# A nanobody at the surface of a 4a-hydroxytetrahydrobiopterin dehydratase

The target, a 4a-hydroxytetrahydrobiopterin dehydratase from Ignavibacteriota, or possibly one domain of it: MSLLDKSELDKYSTEIKGWDFFDKKIFKEFVFKNFSDALSFTLQVGIESEKKDHHPDICLHSWNKVNITLSTHSQGGITKKDIELAKIIDEL

The starting binder, a nanobody of 126 residues: QVQLVESGGGSVQAGGSLRLSCAASGNVSSLSVMGWFRQAPGKEREGVAALLVSIDKPYYADSVKGRFTVSLDNAKNTVYLQMNSLKPEDTALYYCAAKEPDKGGLLGSVSVWDYWGQGTQVTVSA

Backbone model:
């Protein structure tokens, strides 16, 4: 698994909607109607992350919001693993 | 509509510090990310720092990591850039920028940002 180059970052930034790319990370905020839905989403992300052996920062905050931050620490930036998990998270 | 006004620029010798301010007014509750860009003479405008407003989480370009700190005063709708250990290569016109939570994208790219200030000059002499 290798770091995405500039052209790949350009491509994926249009492919995965709503994710911000900066500082060798990607991040997106999800908003739910209540705390239960936000907590459920948080746990589902955790389960999918464990299946992929790739673990984002997950921040449930403001009772109904979840911020997800992805990066590949061992490579020092963004890889296809980050993009693939972001796509899975968008479908949850 | 959001309006951004930068202040705090100036001249300083290498190793010195400056603090830039960016006051936001208007529909500020619509903003998801605020950030700082800079443009040195003859160069493209480049992203320096970004702040995810909802959780007060900062992100930095490699060239400034450990030296610059971005922060938010929610009560004043003001974002700060504390610049320490300044180098001559930090000389640039510094811009505040802000964006709404829409399509996402490359935050280093000027095209993804909705609102811009007019800039404040920072000059670092050897």
């Amino acid at each position: 698994m290798s770091l995405l180059d500039k052209s790949e970052l350009d491509k994926y930034s249009t492919e995965i909607k709503g994710w911000d790319f900066f500082d060798k990370k990607i991040f997106k905020e999800f908003v739910f109607k209540n705390f239960s839905d936000a907590l459920s989403f948080t746990l589902q992300v955790g389960i999918e992350s464990e299946k992929k052996d790739h673990h984002p920062d997950i921040c449930l905050h403001s009772w109904n919001k979840v911020n997800i931050t992805l990066s590949t620490h061992s490579q020092g930036g963004i890889t296809k693993k980050d993009i693939e998990l972001a796509k899975i998270i968008d479908e949850l | 509509q959001v309006q951004l006004v930068e202040s705090g620029g100036g001249s300083v010798q290498a190793g010195g510090s400056l603090r830039l301010s960016c006051a936001a007014s208007g529909n500020v509750s619509s903003l998801s990310v605020m950030g700082w860009f800079r443009q040195a003479p003859g160069k493209e405008r480049e992203g320096v720092a970004a702040l995810l407003v909802s959780i007060d989480k900062p992100y930095y370009a490699d060239s400034v990591k450990g030296r610059f700190t971005v922060s938010l005063d929610n009560a004043k709708n003001t974002v700060y850039l504390q610049m320490n250990s300044l180098k001559p290569e930090d000389t640039a016109l510094y811009y505040c920028a802000a964006k709404e939570p829409d399509k996402g994208g490359l935050l280093g790219s000027v095209s993804v940002w909705d609102y811009w200030g007019q800039g404040t000059q920072v000059t670092v002499s050897a």

The site combined a helical patch (Leu9, Asp10, Ser13), a strand running from Asp20 to Phe22, the loops on either side of it, and neighbouring strands bearing Lys25, Phe27, Glu29, Asp57, His61 and Asn67. The nanobody's CDR3 lay along the first strand and reached the helix. Its CDR2 covered the neighbouring strands, while framework residues met the target's Asp23 and Lys24. Residues are numbered sequentially along each chain, without an antibody numbering scheme.

All structures and binding effects described here were computed from modelled interfaces, and none was measured. Each candidate was made from the best design so far, called the template, and compared with it.

## 1. S54A and D102W

The first candidate paired S54A in CDR2 with D102W in CDR3, and computed binding went down. Ser54 had formed a hydrogen bond with the target's Glu29. Alanine lacks the hydroxyl for that bond and only grazed Glu29 and His61. Asp102 had been at the fringe of the interface, near the target's Gly18, and the much larger tryptophan found no lasting contact.

The binder's Leu52 settled against the target's Phe27, evidently without compensating. The missing hydrogen bond was a plausible cause, but the mutations were not separated. The starting design remained the template.

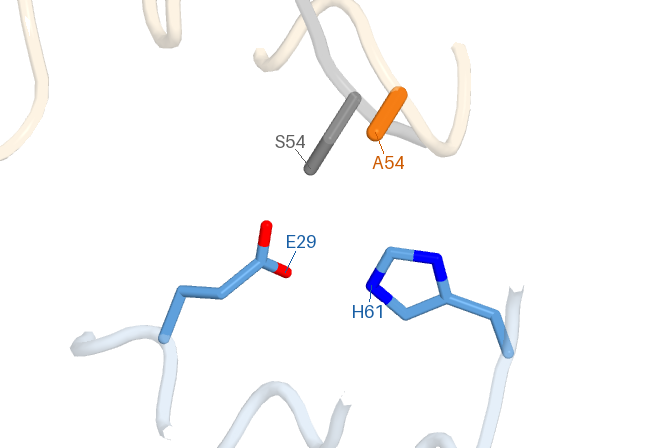
The S54A mutation beside the target's Glu29 and His61, with the old side chain in gray, the new one in orange and target residues in blue. In every panel, a dashed line is a polar contact in that particular model; the text follows the consensus of the predictions, so the two can differ.

## 2. I55P and K57Y

Combining I55P and K57Y, both in CDR2, produced a large predicted loss. In the template, Ile55 had packed against the target's His61 and Asn67, and Lys57 had formed a salt bridge with the target's Asp57. The candidate could not be placed reliably on the target, so its new contacts were unknown. Proline restricts the backbone and tyrosine removes the positive charge, and either change might have unsettled the loop. Neither was kept.

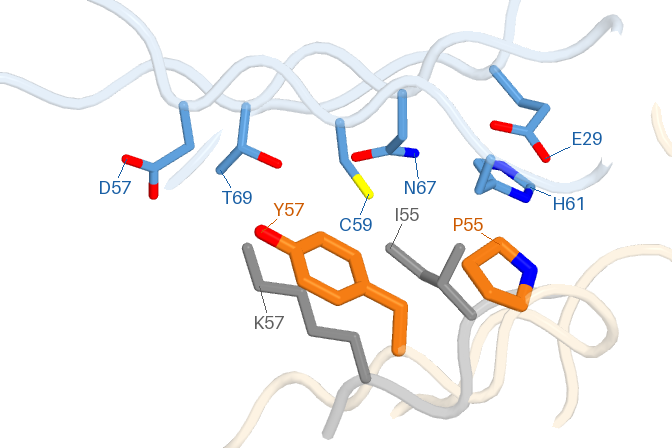
The I55P and K57Y mutations with the target's Glu29, Asp57, Cys59, His61, Asn67 and Thr69.

## 3. G105L

With G105L in CDR3, the modelled interface deteriorated sharply. Gly105 had bound through its main chain, hydrogen bonding to the backbone of the target's Trp19 and Phe21. With leucine there, no dependable binding arrangement emerged. Backbone pairing requires a close approach, and glycine offers both minimal bulk and unusual conformational freedom. A side chain probably interfered with that approach or with the shape of the loop. Glycine stayed.

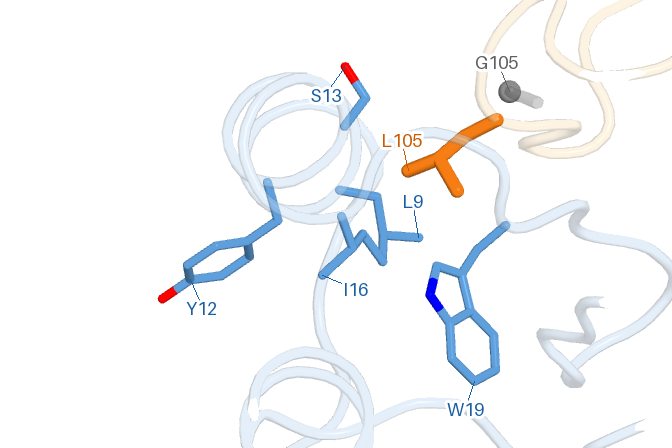
The G105L mutation near the target's Leu9, Tyr12, Ser13, Ile16 and Trp19.

## 4. L107S

Computed binding fell steeply with L107S, also in CDR3. Leu107 had played a double role, resting its side chain on the target's Asp20, Phe22 and Phe27 while its backbone hydrogen bonded to that of Phe21. Serine held no persistent contact, and the nanobody shifted on the target.

The binder's Gly105 lost its backbone bonds and Leu106 left the target's Asp10, although Tyr59 gained a hydrogen bond to the target's Thr69. Leucine's fit against the aromatic rings therefore seemed to hold the surrounding loop in register, which a small polar residue could not do. The template was unchanged.

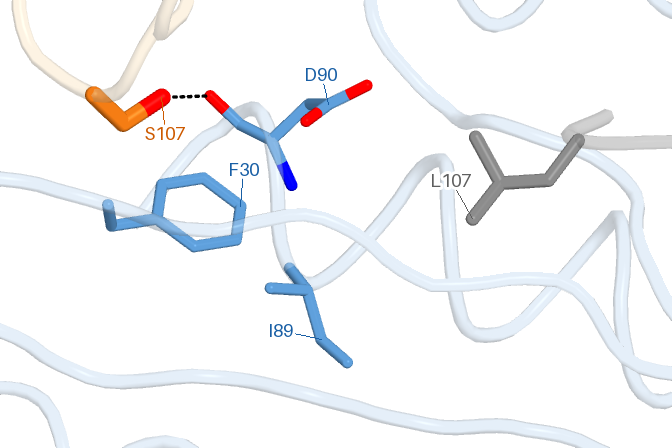
The L107S mutation, with the old binder laid onto the new pose and the target's Phe30, Ile89 and Asp90 drawn.

## 5. Y59V

The CDR2 mutation Y59V led to a large predicted loss. Tyr59 had spread across the target's Phe22, Asp23, Lys25 and Phe27, whereas valine reached only Phe22. A broad ring can cover both aromatic neighbours and the hydrocarbon part of a lysine, and the short valine presumably left much of that surface bare. New packing between the binder's Leu52 and the target's Phe27 did not make up the difference, and tyrosine was retained.

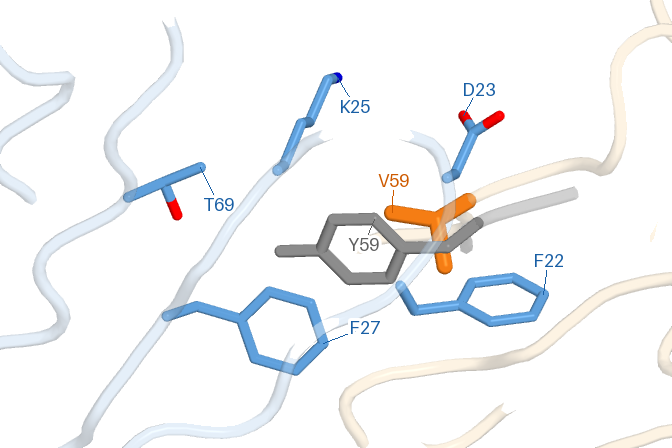
The Y59V mutation facing the target's Phe22, Asp23, Lys25, Phe27 and Thr69.

## 6. A50I and G105I

When A50I in CDR2 was combined with G105I in CDR3, computed binding dropped heavily. Ala50 had lain against the target's Phe22, and Gly105 had paired with the backbone of Trp19 and Phe21. The model gave no trustworthy placement for the candidate. This resembled the effect of leucine at 105, so crowding there might have sufficed, and little could be concluded about isoleucine at 50. Both mutations were discarded.

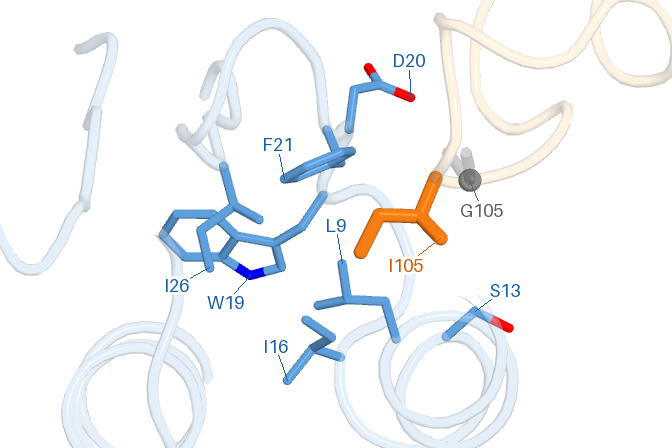
The G105I mutation among the target's Leu9, Ser13, Ile16, Trp19, Asp20, Phe21 and Ile26.

## 7. L52Y

The modelled interface deteriorated markedly with L52Y in CDR2. Leu52 had only brushed the target's Asn67, while tyrosine packed against Phe27. An unfavourable approach between the binder's Lys65 and the target's Lys25 also disappeared. Both changes looked helpful, so the contacts did not explain the result. The ring may have carried a cost in crowding or in burial of its hydroxyl. Leucine was kept.

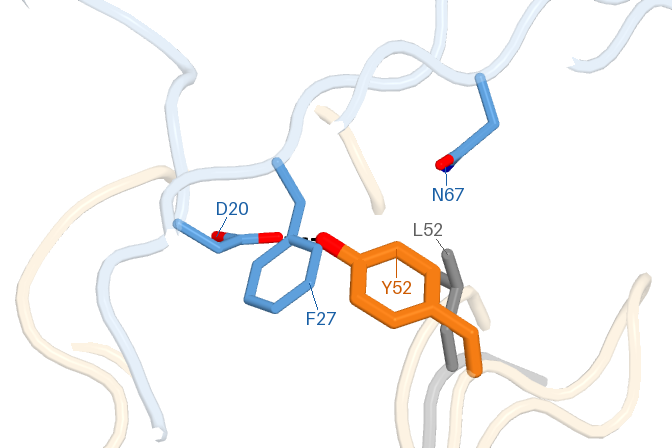
The L52Y mutation beside the target's Asp20, Phe27 and Asn67.

## 8. K57Y

Tested alone, K57Y gave a large predicted loss. The salt bridge from the binder's Lys57 to the target's Asp57 vanished, and tyrosine made only glancing contact with that aspartate and Lys25. The binder's Leu52 again packed on the target's Phe27.

A flexible, positive side chain appeared to suit this spot better than a rigid, neutral ring, though lost charge and poor fit could not be told apart. This mutation was thus harmful in the model even without the proline of candidate 2. The template stood.

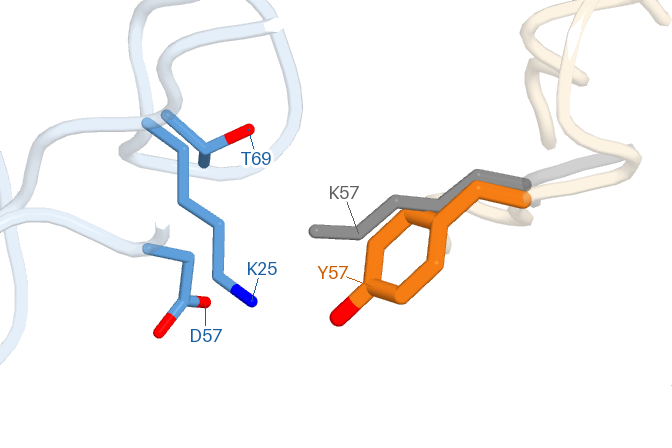
The K57Y mutation with the target's Lys25, Asp57 and Thr69.

## 9. L106V

Shortening a CDR3 side chain with L106V brought computed binding down. Leu106 had bridged the target's helix and strand, touching Leu9, Asp10 and Ser13 on one side and Phe21 on the other. Valine kept only Phe21. Since both residues are hydrophobic, reach was the likely difference: valine is a carbon shorter and no longer met the helix. The mutation was not carried forward.

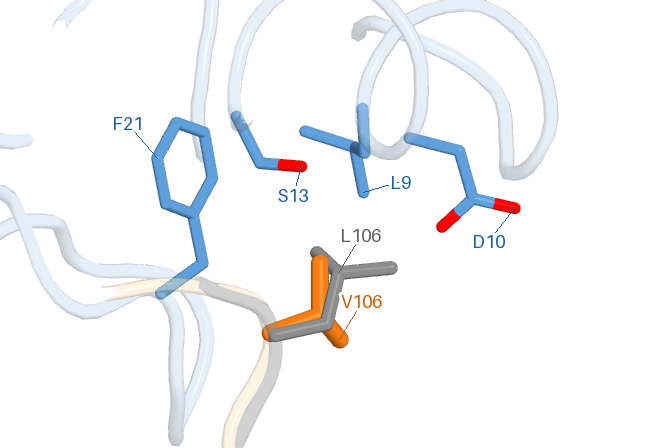
The L106V mutation near the target's Leu9, Asp10, Ser13 and Phe21.

## 10. V33L and K99R

Together, V33L in CDR1 and K99R in CDR3 yielded a predicted gain. Val33 had lightly touched the target's Asp20, and leucine extended that faint contact to Phe27. Arg99 preserved the salt bridge that Lys99 had made with Asp20.

Arginine's flat guanidinium group may have engaged the carboxylate more favourably, or leucine may have filled a little space. The contacts changed too little to decide, and neither mutation was tested alone. This candidate became the template.

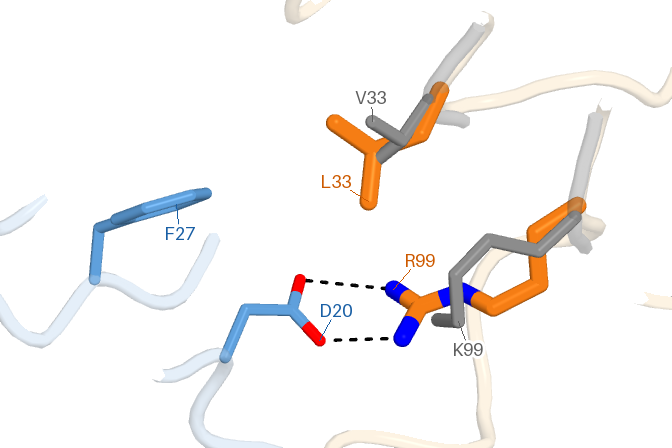
The K99R and V33L mutations beside the target's Asp20 and Phe27.

## 11. G105Y

On the new template, G105Y caused a large predicted loss. Glycine's backbone pairing with the target's Trp19 and Phe21 gave way to a complex too uncertain to interpret. An aromatic ring fared as the aliphatic side chains had, which suggested that the difficulty lay in replacing glycine, more than in the shape of the replacement. Gly105 was retained.

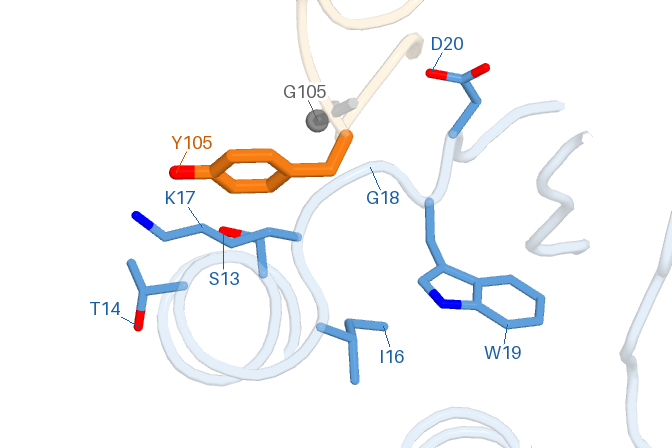
The G105Y mutation near the target's Ser13, Thr14 and Ile16 through Asp20.

## 12. L107F

With L107F, computed binding went down substantially. Phenylalanine kept the backbone hydrogen bond to the target's Phe21 and the packing on Phe22, but gave up leucine's contacts with Asp20 and Phe27. The neighbouring Leu106 also lost touch with the target's Leu9.

Considered alongside serine, this implied that hydrophobicity alone was insufficient at 107. The branched leucine seemed to fit a space that a larger, flat ring could not occupy without disturbing the loop. The template kept leucine.

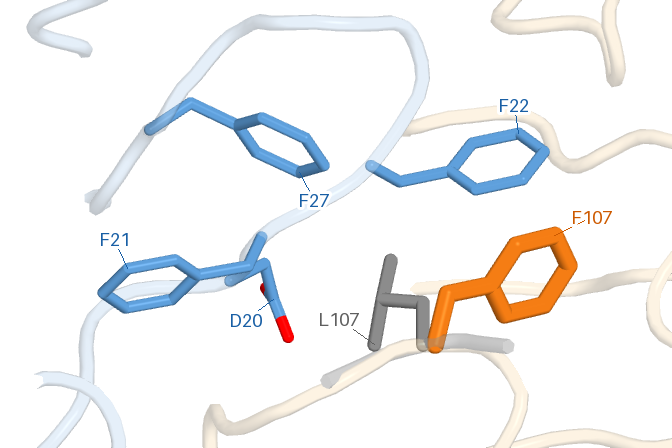
The L107F mutation against the target's Asp20, Phe21, Phe22 and Phe27.

## 13. L33V and G104E

Pairing the reversion L33V with G104E in CDR3 made the modelled interface deteriorate severely. Leu33 had skimmed the target's Asp20 and Phe27, and Gly104 had lain just within reach of Gly18, Trp19 and Asp20. The candidate had no credible bound arrangement.

Glutamate could have stiffened the loop or placed a negative charge too near Asp20. Valine at 33 had been tolerated in the starting design, but alongside Lys99, so the cause was not isolated. Neither mutation was adopted.

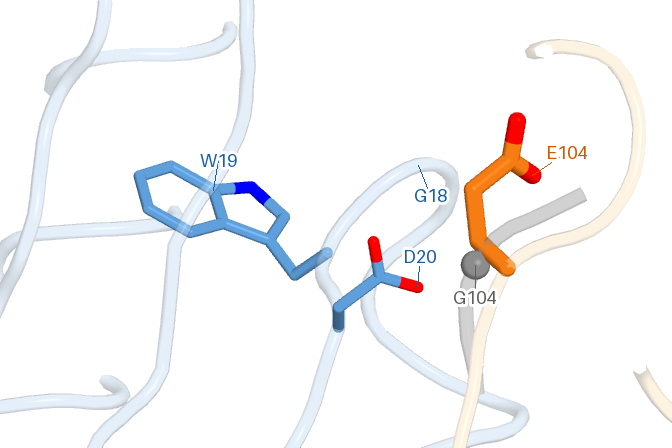
The G104E mutation next to the target's Gly18, Trp19 and Asp20.

## 14. I55M

The modelled interface improved with I55M in CDR2. Methionine maintained isoleucine's packing on the target's His61 and Asn67 and also reached Cys59. Its longer, unbranched side chain probably followed this strand surface more closely.

Elsewhere, the binder's Asp62 gained packing against the target's Lys24, while Lys57 lost its salt bridge to the target's Asp57. That bridge was apparently dispensable here, which suggested that the cost of K57Y might have involved more than charge. The candidate became the template.

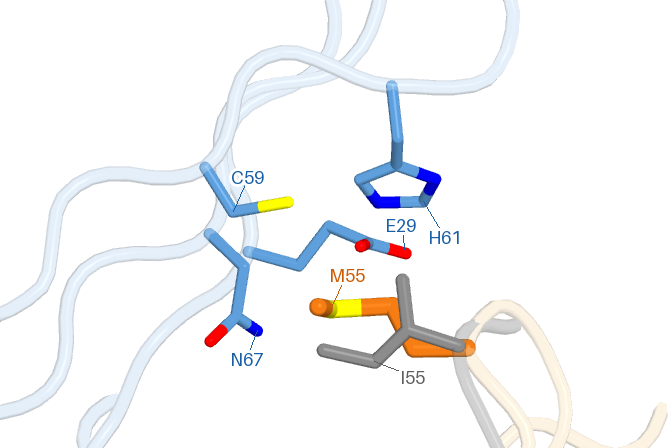
The I55M mutation with the target's Glu29, Cys59, His61 and Asn67.

## 15. L33F

The CDR1 mutation L33F left computed binding essentially unchanged. Phenylalanine packed against the target's Asp20 and Phe27, which leucine had merely grazed. The position evidently had room for a ring, but the closer contact brought no net benefit, for reasons the contacts did not reveal. Leu33 remained in the template.

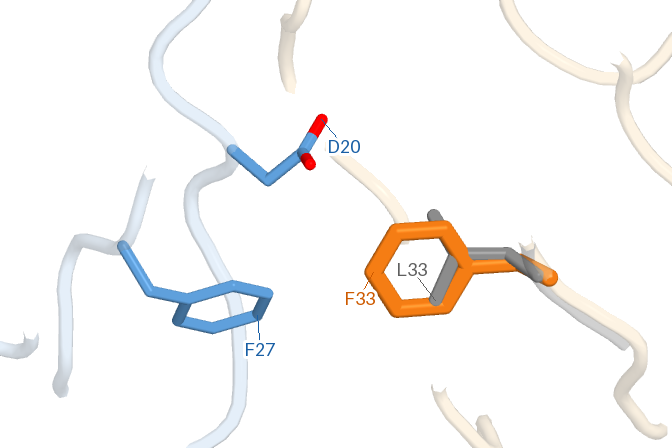
The L33F mutation beside the target's Asp20 and Phe27.

## 16. G105S and L106V

The adjacent CDR3 mutations G105S and L106V resulted in a large predicted loss. Gly105 had paired with the target's backbone at Trp19 and Phe21, and Leu106 had spanned Phe21 and the helix. The candidate could not be positioned with confidence.

L106V alone had cost less and preserved a bound arrangement, albeit on an earlier template. Even serine may therefore have been too much at 105, although the mutations could have acted together. Both were left out.

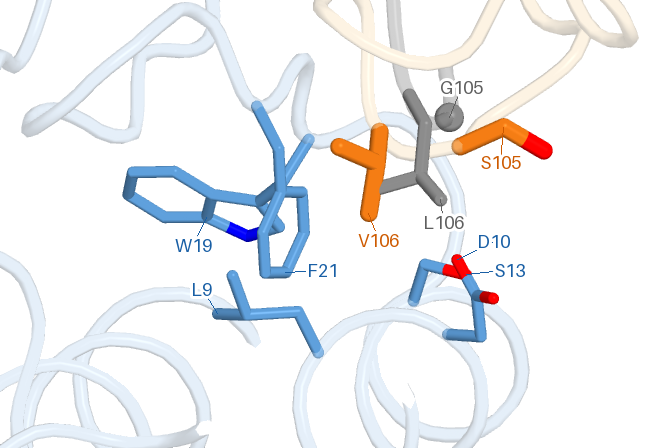
The L106V and G105S mutations near the target's Leu9, Asp10, Ser13, Trp19 and Phe21.

## What the predictions favored

The best design was candidate 14, carrying V33L, I55M and K99R. Its interface was modelled with confidence, and its computed binding was far better than that of the starting nanobody.

The final sequence: QVQLVESGGGSVQAGGSLRLSCAASGNVSSLSLMGWFRQAPGKEREGVAALLVSMDKPYYADSVKGRFTVSLDNAKNTVYLQMNSLKPEDTALYYCAAREPDKGGLLGSVSVWDYWGQGTQVTVSA

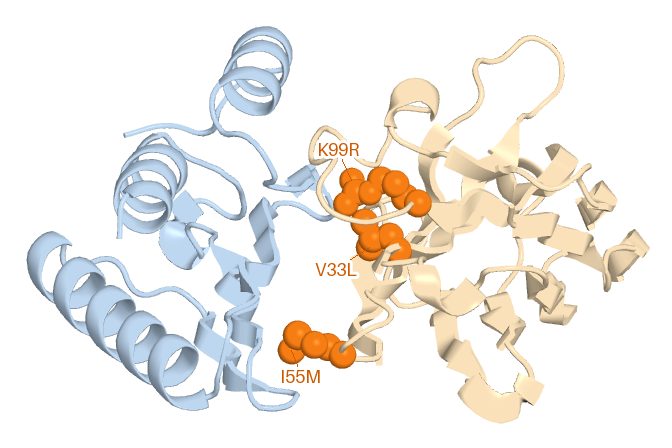
The whole final complex, with the target in pale blue, the binder in pale orange and the side chains that differ from the start as orange spheres.

The predictions favored a CDR3 that paired with the target's backbone at Trp19 and Phe21. This called for glycine at binder position 105, leucine at 106 to reach the helix, and leucine at 107 to fit against Phe22 and Phe27. A positive residue at 99 met the target's Asp20 in every successive template, with arginine and Leu33 favored as a pair.

In CDR2, the models preferred the broad ring of Tyr59 over the target's Phe22 to Phe27 region, and the flexible Met55 against Cys59, His61 and Asn67. The binder's Ala50 on Phe22 and Ser54 on Glu29 persisted, though neither was tested alone. So did the untested framework contacts, in which Tyr60 and Lys65 engaged the target's Asp23, and Asp62 engaged Lys24.

The changes to avoid, according to the predictions, were any of the tested replacements for Gly105, shorter side chains at 59, 106 or 107, and aromatic rings at 52, 57 or 107. Glutamate at 104 and proline at 55 remained suspect, having appeared only in combinations. Added size was favored most clearly where a flexible side chain extended an existing contact.